# Reviewing a nanobody interface on TerB

The site on the tellurite resistance protein TerB posed a problem of grip. It consisted of two short loops and their flanking helices, made mostly of small or polar residues, with little hydrophobic surface for a binder to bury. Nothing described here was measured: the structures and the effects on binding were all computed.

Target sequence: MFGMFKKKARKAVAEVKKMENRDAVEATVWGAYAIAYADGTCDAKEIAVLEKTISALPAFSPFAGEVAQMSSNIRARYEASPRSANAQAYRELSDVAGTSDAVDVLCLCLDIADQDGIGEEEEVTLKKIAQSLQLSLDQYL

Starting nanobody (VHH): QVQLVESGGALVQPGGSLRLSCAASGFTVRDQAMRWYRQAPGKEREWVAGMTPRTGRTSYEDSVKGRFTISRDDARNTVYLQMNSLKPEDTAVYYCNVFINREYWGQGTQVTVSS

Backbone model:
């Protein structure tokens, strides 16, 4: 591993403001599940940790009443077919490209991935997320 | 051979209007998120406006909402920034931006808002 995603001068997003766009919140949840399934599977314990992380994000507080349902719906898609769910995840992320939320979505996905360290499969998934958002991943590591 | 060329920058009075153009080549603007940035003297480059691929939904930095409009002419492969009710704090070099396999920037066009 070349360590290309080791800690470079990461441009920290300033304290993430509460997100006001439901589609951006949902895109972040899709990205979070794509990361959790980066190696193809994710067990129930890992899913429980992920969903606790998502529900606790301060940025999501305006949609706190909806985040559990978003997670439940997206989890069901991943349980049915990780490949099909991933395709949907990247479509949802691409709908945020060019918006004011795109950088926040990417940075939240990076923060979620960083919790357990970014492995090779997570790096590949993060590159796909950044590409869908049409952002340079290197600028945010 | 991706290229972005901005034009339309000028000196205008406060309250005035200006339309910037970004002529693109080497890719189709409809297929990419197209963005405007600006850089005031001594400041970091900041995002101003963006447009989603295909559907063309627009989004704006708070200080320009209601005053600036990003638009796209697919036939001319050109992106525009209509700037109305200009203020001295809008003075900056304005850049068009796209990310495909890497970031591409135009040369920039100077907008100066002064009495």
């Amino acid at each position: 591993m070349f360590g290309m995603f080791k800690k470079k001068a990461r441009k920290a997003v300033a304290e993430v403001k509460k997100m006001e766009n439901r589609d951006a919140v949902e895109a972040t949840v899709w990205g979070a599940y794509a990361i959790a399934y980066a190696d193809g599977t994710c067990d129930a314990k890992e899913i429980a940790v992920l969903e606790k992380t998502i529900s606790a994000l301060p940025a999501f507080s305006p949609f706190a009443g909806e985040v559990a349902q978003m997670s439940s719906n997206i989890r069901a898609r991943y349980e049915a077919s990780p490949r099909s769910a991933n395709a949907q995840a990247y479509r949802e992320l691409s709908d945020v490209a060019g918006t004011s939320d795109a950088v926040d979505v990417l940075c939240l996905c990076l923060d979620i991935a960083d919790q357990d360290g970014i492995g090779e499969e997570e790096e590949v998934t993060l590159k796909k997320i950044a590409q869908s958002l049409q952002l340079s991943l290197d600028q945010y590591l | 051979q991706v290229q972005l060329v901005e034009s339309g920058g000028a000196l205008v009075q406060p309250g005035g209007s200006l339309r910037l153009s970004c002529a693109a080549s080497g890719f189709t603007v409809r297929d990419q998120a197209m963005r405007w940035y600006r850089q005031a003297p001594g400041k970091e480059r900041e995002w101003v406006a963006g447009m989603t691929p295909r559907t063309g939904r627009t989004s704006y930095e708070d200080s320009v909402k209601g005053r600036f409009t990003i638009s796209r002419d697919d036939a001319r492969n050109t992106v525009y920034l209509q700037m109305n009710s200009l203020k001295p704090e809008d003075t900056a070099v304005y850049y068009c931006n796209v990310f495909i396999n890497r970031e591409y920037w135009g040369q920039g066009t100077q907008v100066t808002v002064s009495s």

Numbering ran sequentially along each chain and followed no antibody scheme. In the starting model, binder W47, P53, R57 and S59 met the target stretch from D95 to S100. Binder R35, F99, I100 and E103 met the stretch from Q131 to Q139, and binder A33 bridged the two. Each trial mutated the current lead, initially this starting design.

## Trial 1: F99I

Binder F99, in CDR3, rested against target Q134, L135 and S136. With isoleucine there, the nanobody was predicted to bind far more weakly, and the mutation was dropped. No reliable bound arrangement emerged. A shorter, branched side chain probably could not cover this loop as the flat ring had.

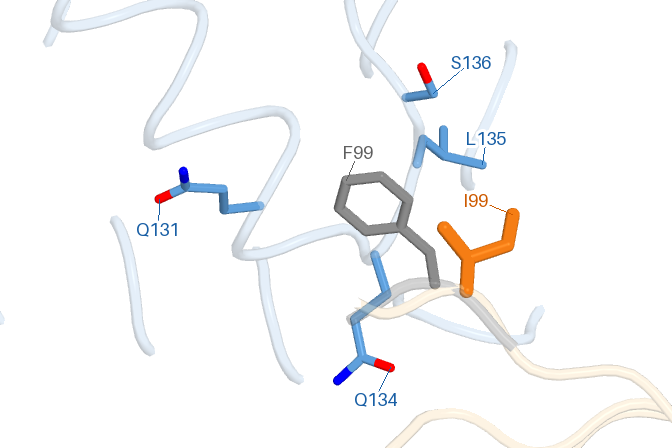
F99I beside target Q131, Q134, L135 and S136, with the old side chain in gray, the new one in orange and target residues in blue. In every panel, a dashed line is a polar contact in that particular model; the description keeps to bonds found in a majority of the models.

## Trial 2: T52L

Binder T52, in CDR2, grazed target D95, A97 and T99. Leucine was predicted to impair binding severely and was not kept. The complex could not be modelled with confidence, so the cause remained uncertain. Leucine may have been too bulky, or the threonine hydroxyl may have supported the shape of CDR2.

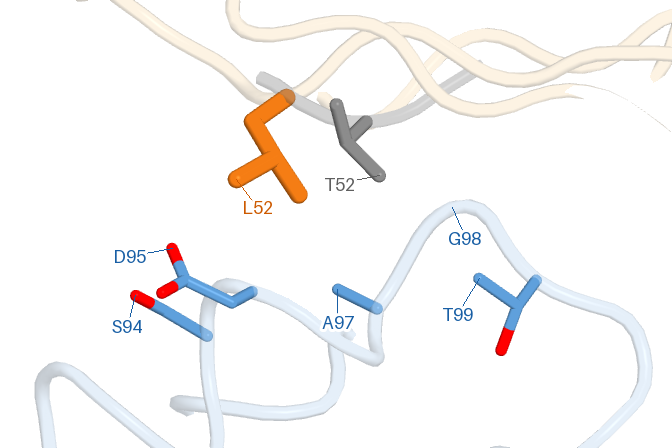
T52L with target S94, D95, A97, G98 and T99.

## Trial 3: R57Y/F99M

Binder R57, in CDR2, hydrogen-bonded to the backbone of target D95, while binder F99 covered target Q134 to S136. Predicted affinity was much lower for the double mutant, and the current lead stood. The model gave no dependable placement. Both halves of the interface may have been disturbed, but this trial could not divide the blame.

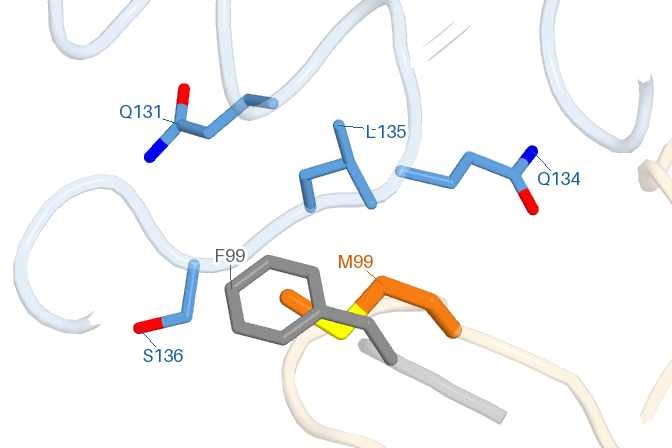
The F99M mutation with target Q131, Q134, L135 and S136.

## Trial 4: D31N

Binder D31, in CDR1, made only glancing contact with target Q134. Its neutral counterpart, asparagine, left predicted binding essentially unchanged, and aspartate stayed. The new side chain touched target Q134 just as lightly, suggesting that the charge here mattered little.

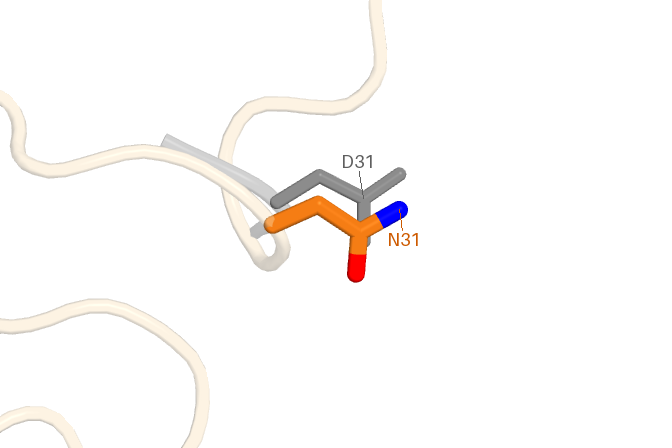
D31N, with no target residue near enough to be drawn.

## Trial 5: N101R

Binder N101, in CDR3, had no consistent contact with the target. The arginine variant was predicted to bind more weakly and was set aside. Arginine brushed target Q131, but the neighbouring binder I100 lost its backbone hydrogen bond to that residue. The longer side chain plausibly shifted CDR3, trading a well-aligned bond for a marginal contact.

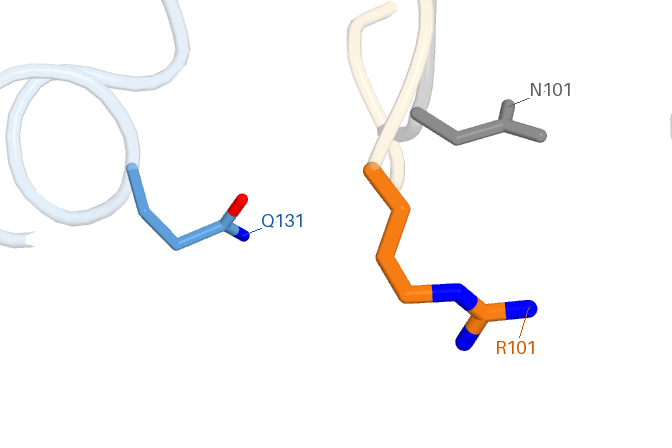
N101R beside target Q131.

## Trial 6: E103D

Binder E103, in CDR3, formed a hydrogen bond with target Q139. Shortening it to aspartate was predicted to improve binding, and this variant became the current lead. The bond to target Q139 remained, so no new contact explained the gain. With one fewer rotatable bond, aspartate may have given up less freedom to make the same interaction.

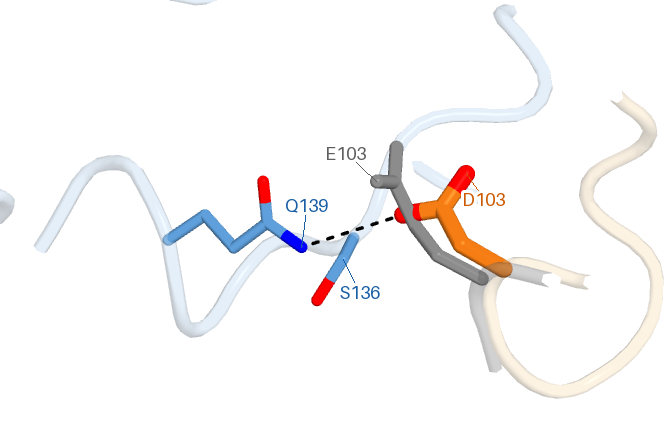
E103D with target S136 and Q139.

## Trial 7: F99I

Isoleucine again replaced binder F99, which still lay across target Q134, L135 and S136 in the design carrying E103D. Predicted affinity fell sharply, and phenylalanine was retained. As before, no trustworthy complex was obtained. The gain at binder position 103 apparently could not compensate for losing the ring.

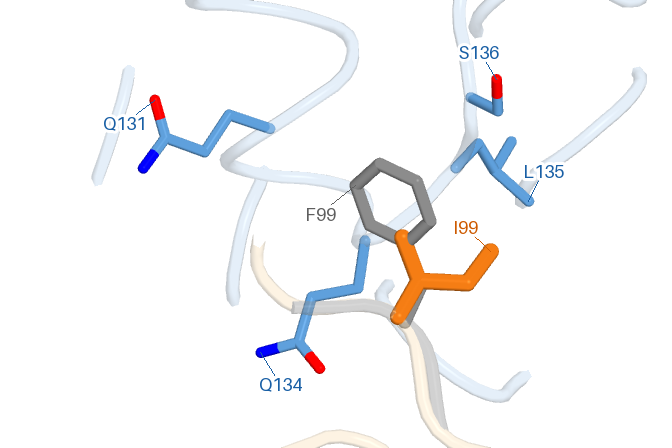
F99I near target Q131, Q134, L135 and S136.

## Trial 8: M51T

Binder M51, in CDR2, only skimmed target A97 and G98. With threonine, the nanobody was predicted to bind more tightly, so M51T joined E103D in the current lead. Threonine made the same faint contacts, which left the improvement unexplained. One possibility was that a β-branched residue steadied the strand leading into the CDR2 loop.

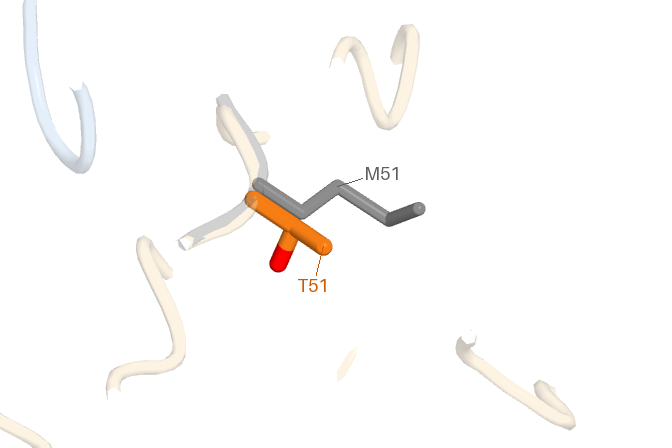
M51T, with no target residue within drawing range.

## Trial 9: Q32G/R57L

Binder Q32, in CDR1, lightly touched target Q134, and binder R57 bonded to the backbone of target D95. Together, the mutations were predicted to impair binding greatly, and neither was kept. No convincing binding mode was found. Leucine's side chain could not replace arginine's hydrogen bond, and glycine may have loosened CDR1, but their effects were not separated.

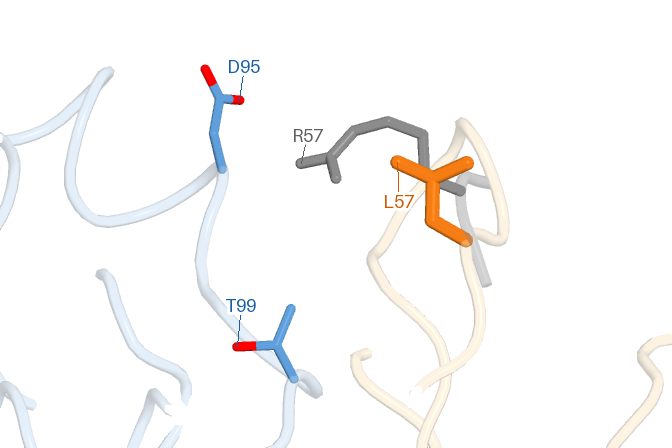
The R57L mutation with target D95 and T99.

## Trial 10: T51M/R54G

In CDR2, binder T51 grazed target A97 and G98, and binder R54 grazed target S94. The double mutant had far lower predicted affinity and was discarded. The restored methionine brushed only target G98, while glycine made no lasting contact. Undoing M51T probably accounted for part of the loss, and a more flexible loop with glycine may have added to it.

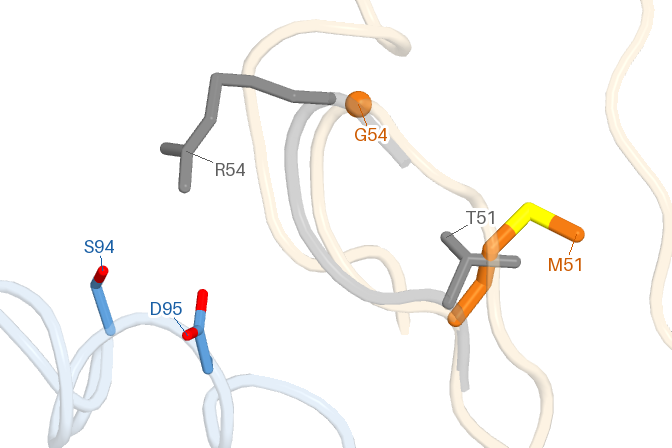
T51M/R54G with target S94 and D95.

## Trial 11: F99M

Methionine alone now replaced binder F99 over target Q134, L135 and S136. Predicted binding was weaker, and the current lead was unchanged. Methionine lay against the same residues, and the penalty was milder than with isoleucine. A long, flexible chain could presumably follow the surface, though without the broad, rigid face of an aromatic ring.

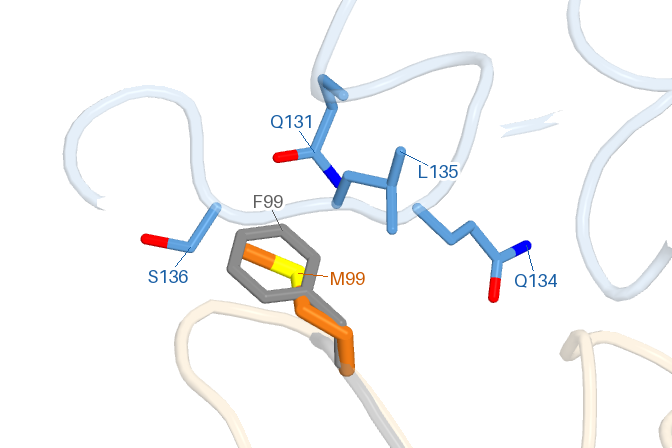
F99M alongside target Q131, Q134, L135 and S136.

## Trial 12: D103E

Binder D103, hydrogen-bonded to target Q139, was returned to glutamate. The reversal was predicted to impair binding, so aspartate stayed. Glutamate still made the bond. This agreed with trial 6 and suggested that side-chain length or mobility distinguished the two acids.

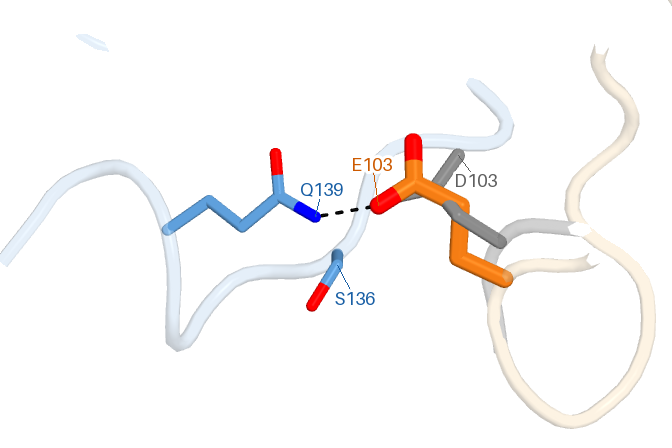
D103E with target S136 and Q139.

## Trial 13: Q32S/S59D

Binder Q32 sat at the fringe of target Q134. Binder S59, in CDR2, leaned on target T99 and hydrogen-bonded to both the backbone and side chain of target S100. Predicted affinity was higher with the pair, and both mutations entered the current lead.

Binder D59 preserved serine's interactions and also packed against target S100, despite the nearby negative charge of target D101. Binder S32 still scarcely touched target Q134, but binder D31 gained a backbone hydrogen bond to it. The carboxylate may have been a stronger hydrogen-bond acceptor, or the smaller residue at position 32 may have let CDR1 settle closer. Neither mutation was tested alone.

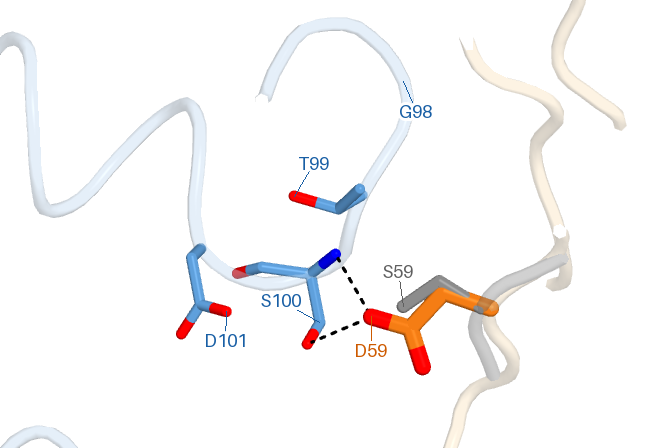
The S59D mutation with target G98, T99, S100 and D101.

## Trial 14: S32R/F99L

Binder S32 made slight contact with target Q134, and binder F99 spanned target Q134 to S136. This variant was predicted to bind much more weakly and was not carried forward.

Arginine pressed against target Q134, while leucine retained the ring's packing partners and added a backbone hydrogen bond to that glutamine. However, binder D31 lost its bond to target Q134, binder A33 lost its packing there, and binder R35 lost its bond to the backbone of target L133. The new contacts seemed to displace more useful ones, although either mutation could have been responsible.

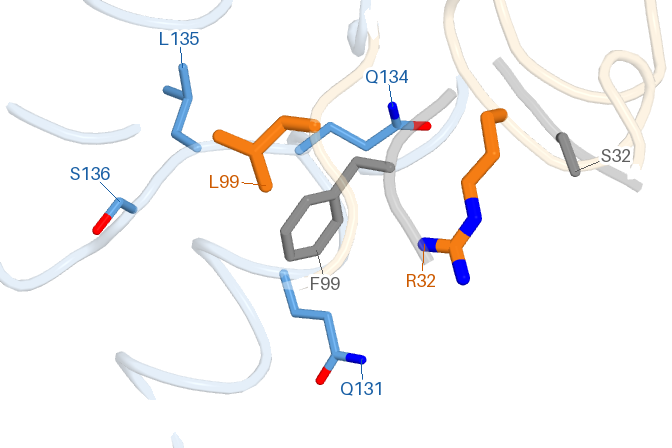
S32R/F99L with target Q131, Q134, L135 and S136.

## Trial 15: G50L/I100H

Binder G50, in CDR2, just reached target G98, and binder I100, in CDR3, made a backbone hydrogen bond to target Q131. Predicted affinity dropped steeply, and the current lead held. The nanobody could not be placed reliably. Leucine may have crowded a space suited to glycine, or histidine may have disturbed CDR3.

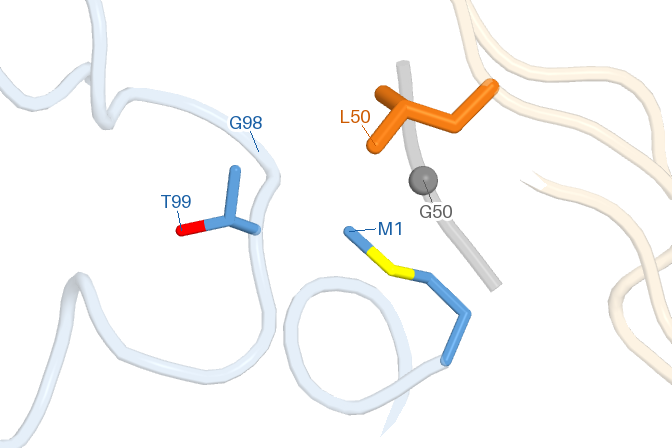
The G50L mutation with target M1, G98 and T99.

## The final design

The best design came from trial 13 and carried Q32S/M51T/S59D/E103D. It was predicted to bind far more tightly than the starting nanobody, and its interface was modelled with confidence.

Final sequence: QVQLVESGGALVQPGGSLRLSCAASGFTVRDSAMRWYRQAPGKEREWVAGTTPRTGRTDYEDSVKGRFTISRDDARNTVYLQMNSLKPEDTAVYYCNVFINRDYWGQGTQVTVSS

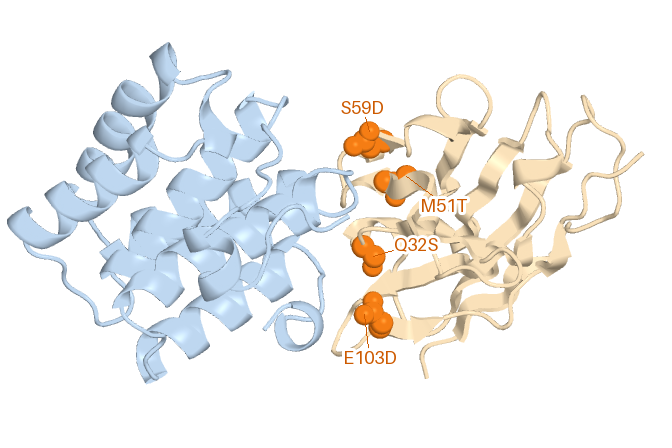
The final complex, with the target in pale blue, the binder in pale orange and side chains that differ from the start as orange spheres.

## What this target wanted from a binder

The predictions favored close packing and hydrogen bonds, many involving backbone atoms. Around target Q131 to S136, the interface rested on backbone bonds from binder D31, A33 and I100, on binder R35 reaching the target backbone, and on the ring of binder F99. Phenylalanine was preferred there over methionine and strongly over isoleucine. Opposite target Q139, binder position 103 did better with the shorter acid.

Along target D95 to S100, binder W47 and P53 supplied packing, R57 a long hydrogen-bond donor and D59 a compact acceptor. The predictions also favored small polar residues at binder positions 51 and 32, although S32 and D59 were supported only as a pair.

The models argued against leucine at binder position 52 and arginine at 101, even though the original residues hardly met the target. Replacing binder R57, introducing glycine at 32 or 54, adding bulk at 32 or 50, and placing histidine at 100 also accompanied large predicted losses, but only in double mutants, so each remained a caution whose individual cost was unknown.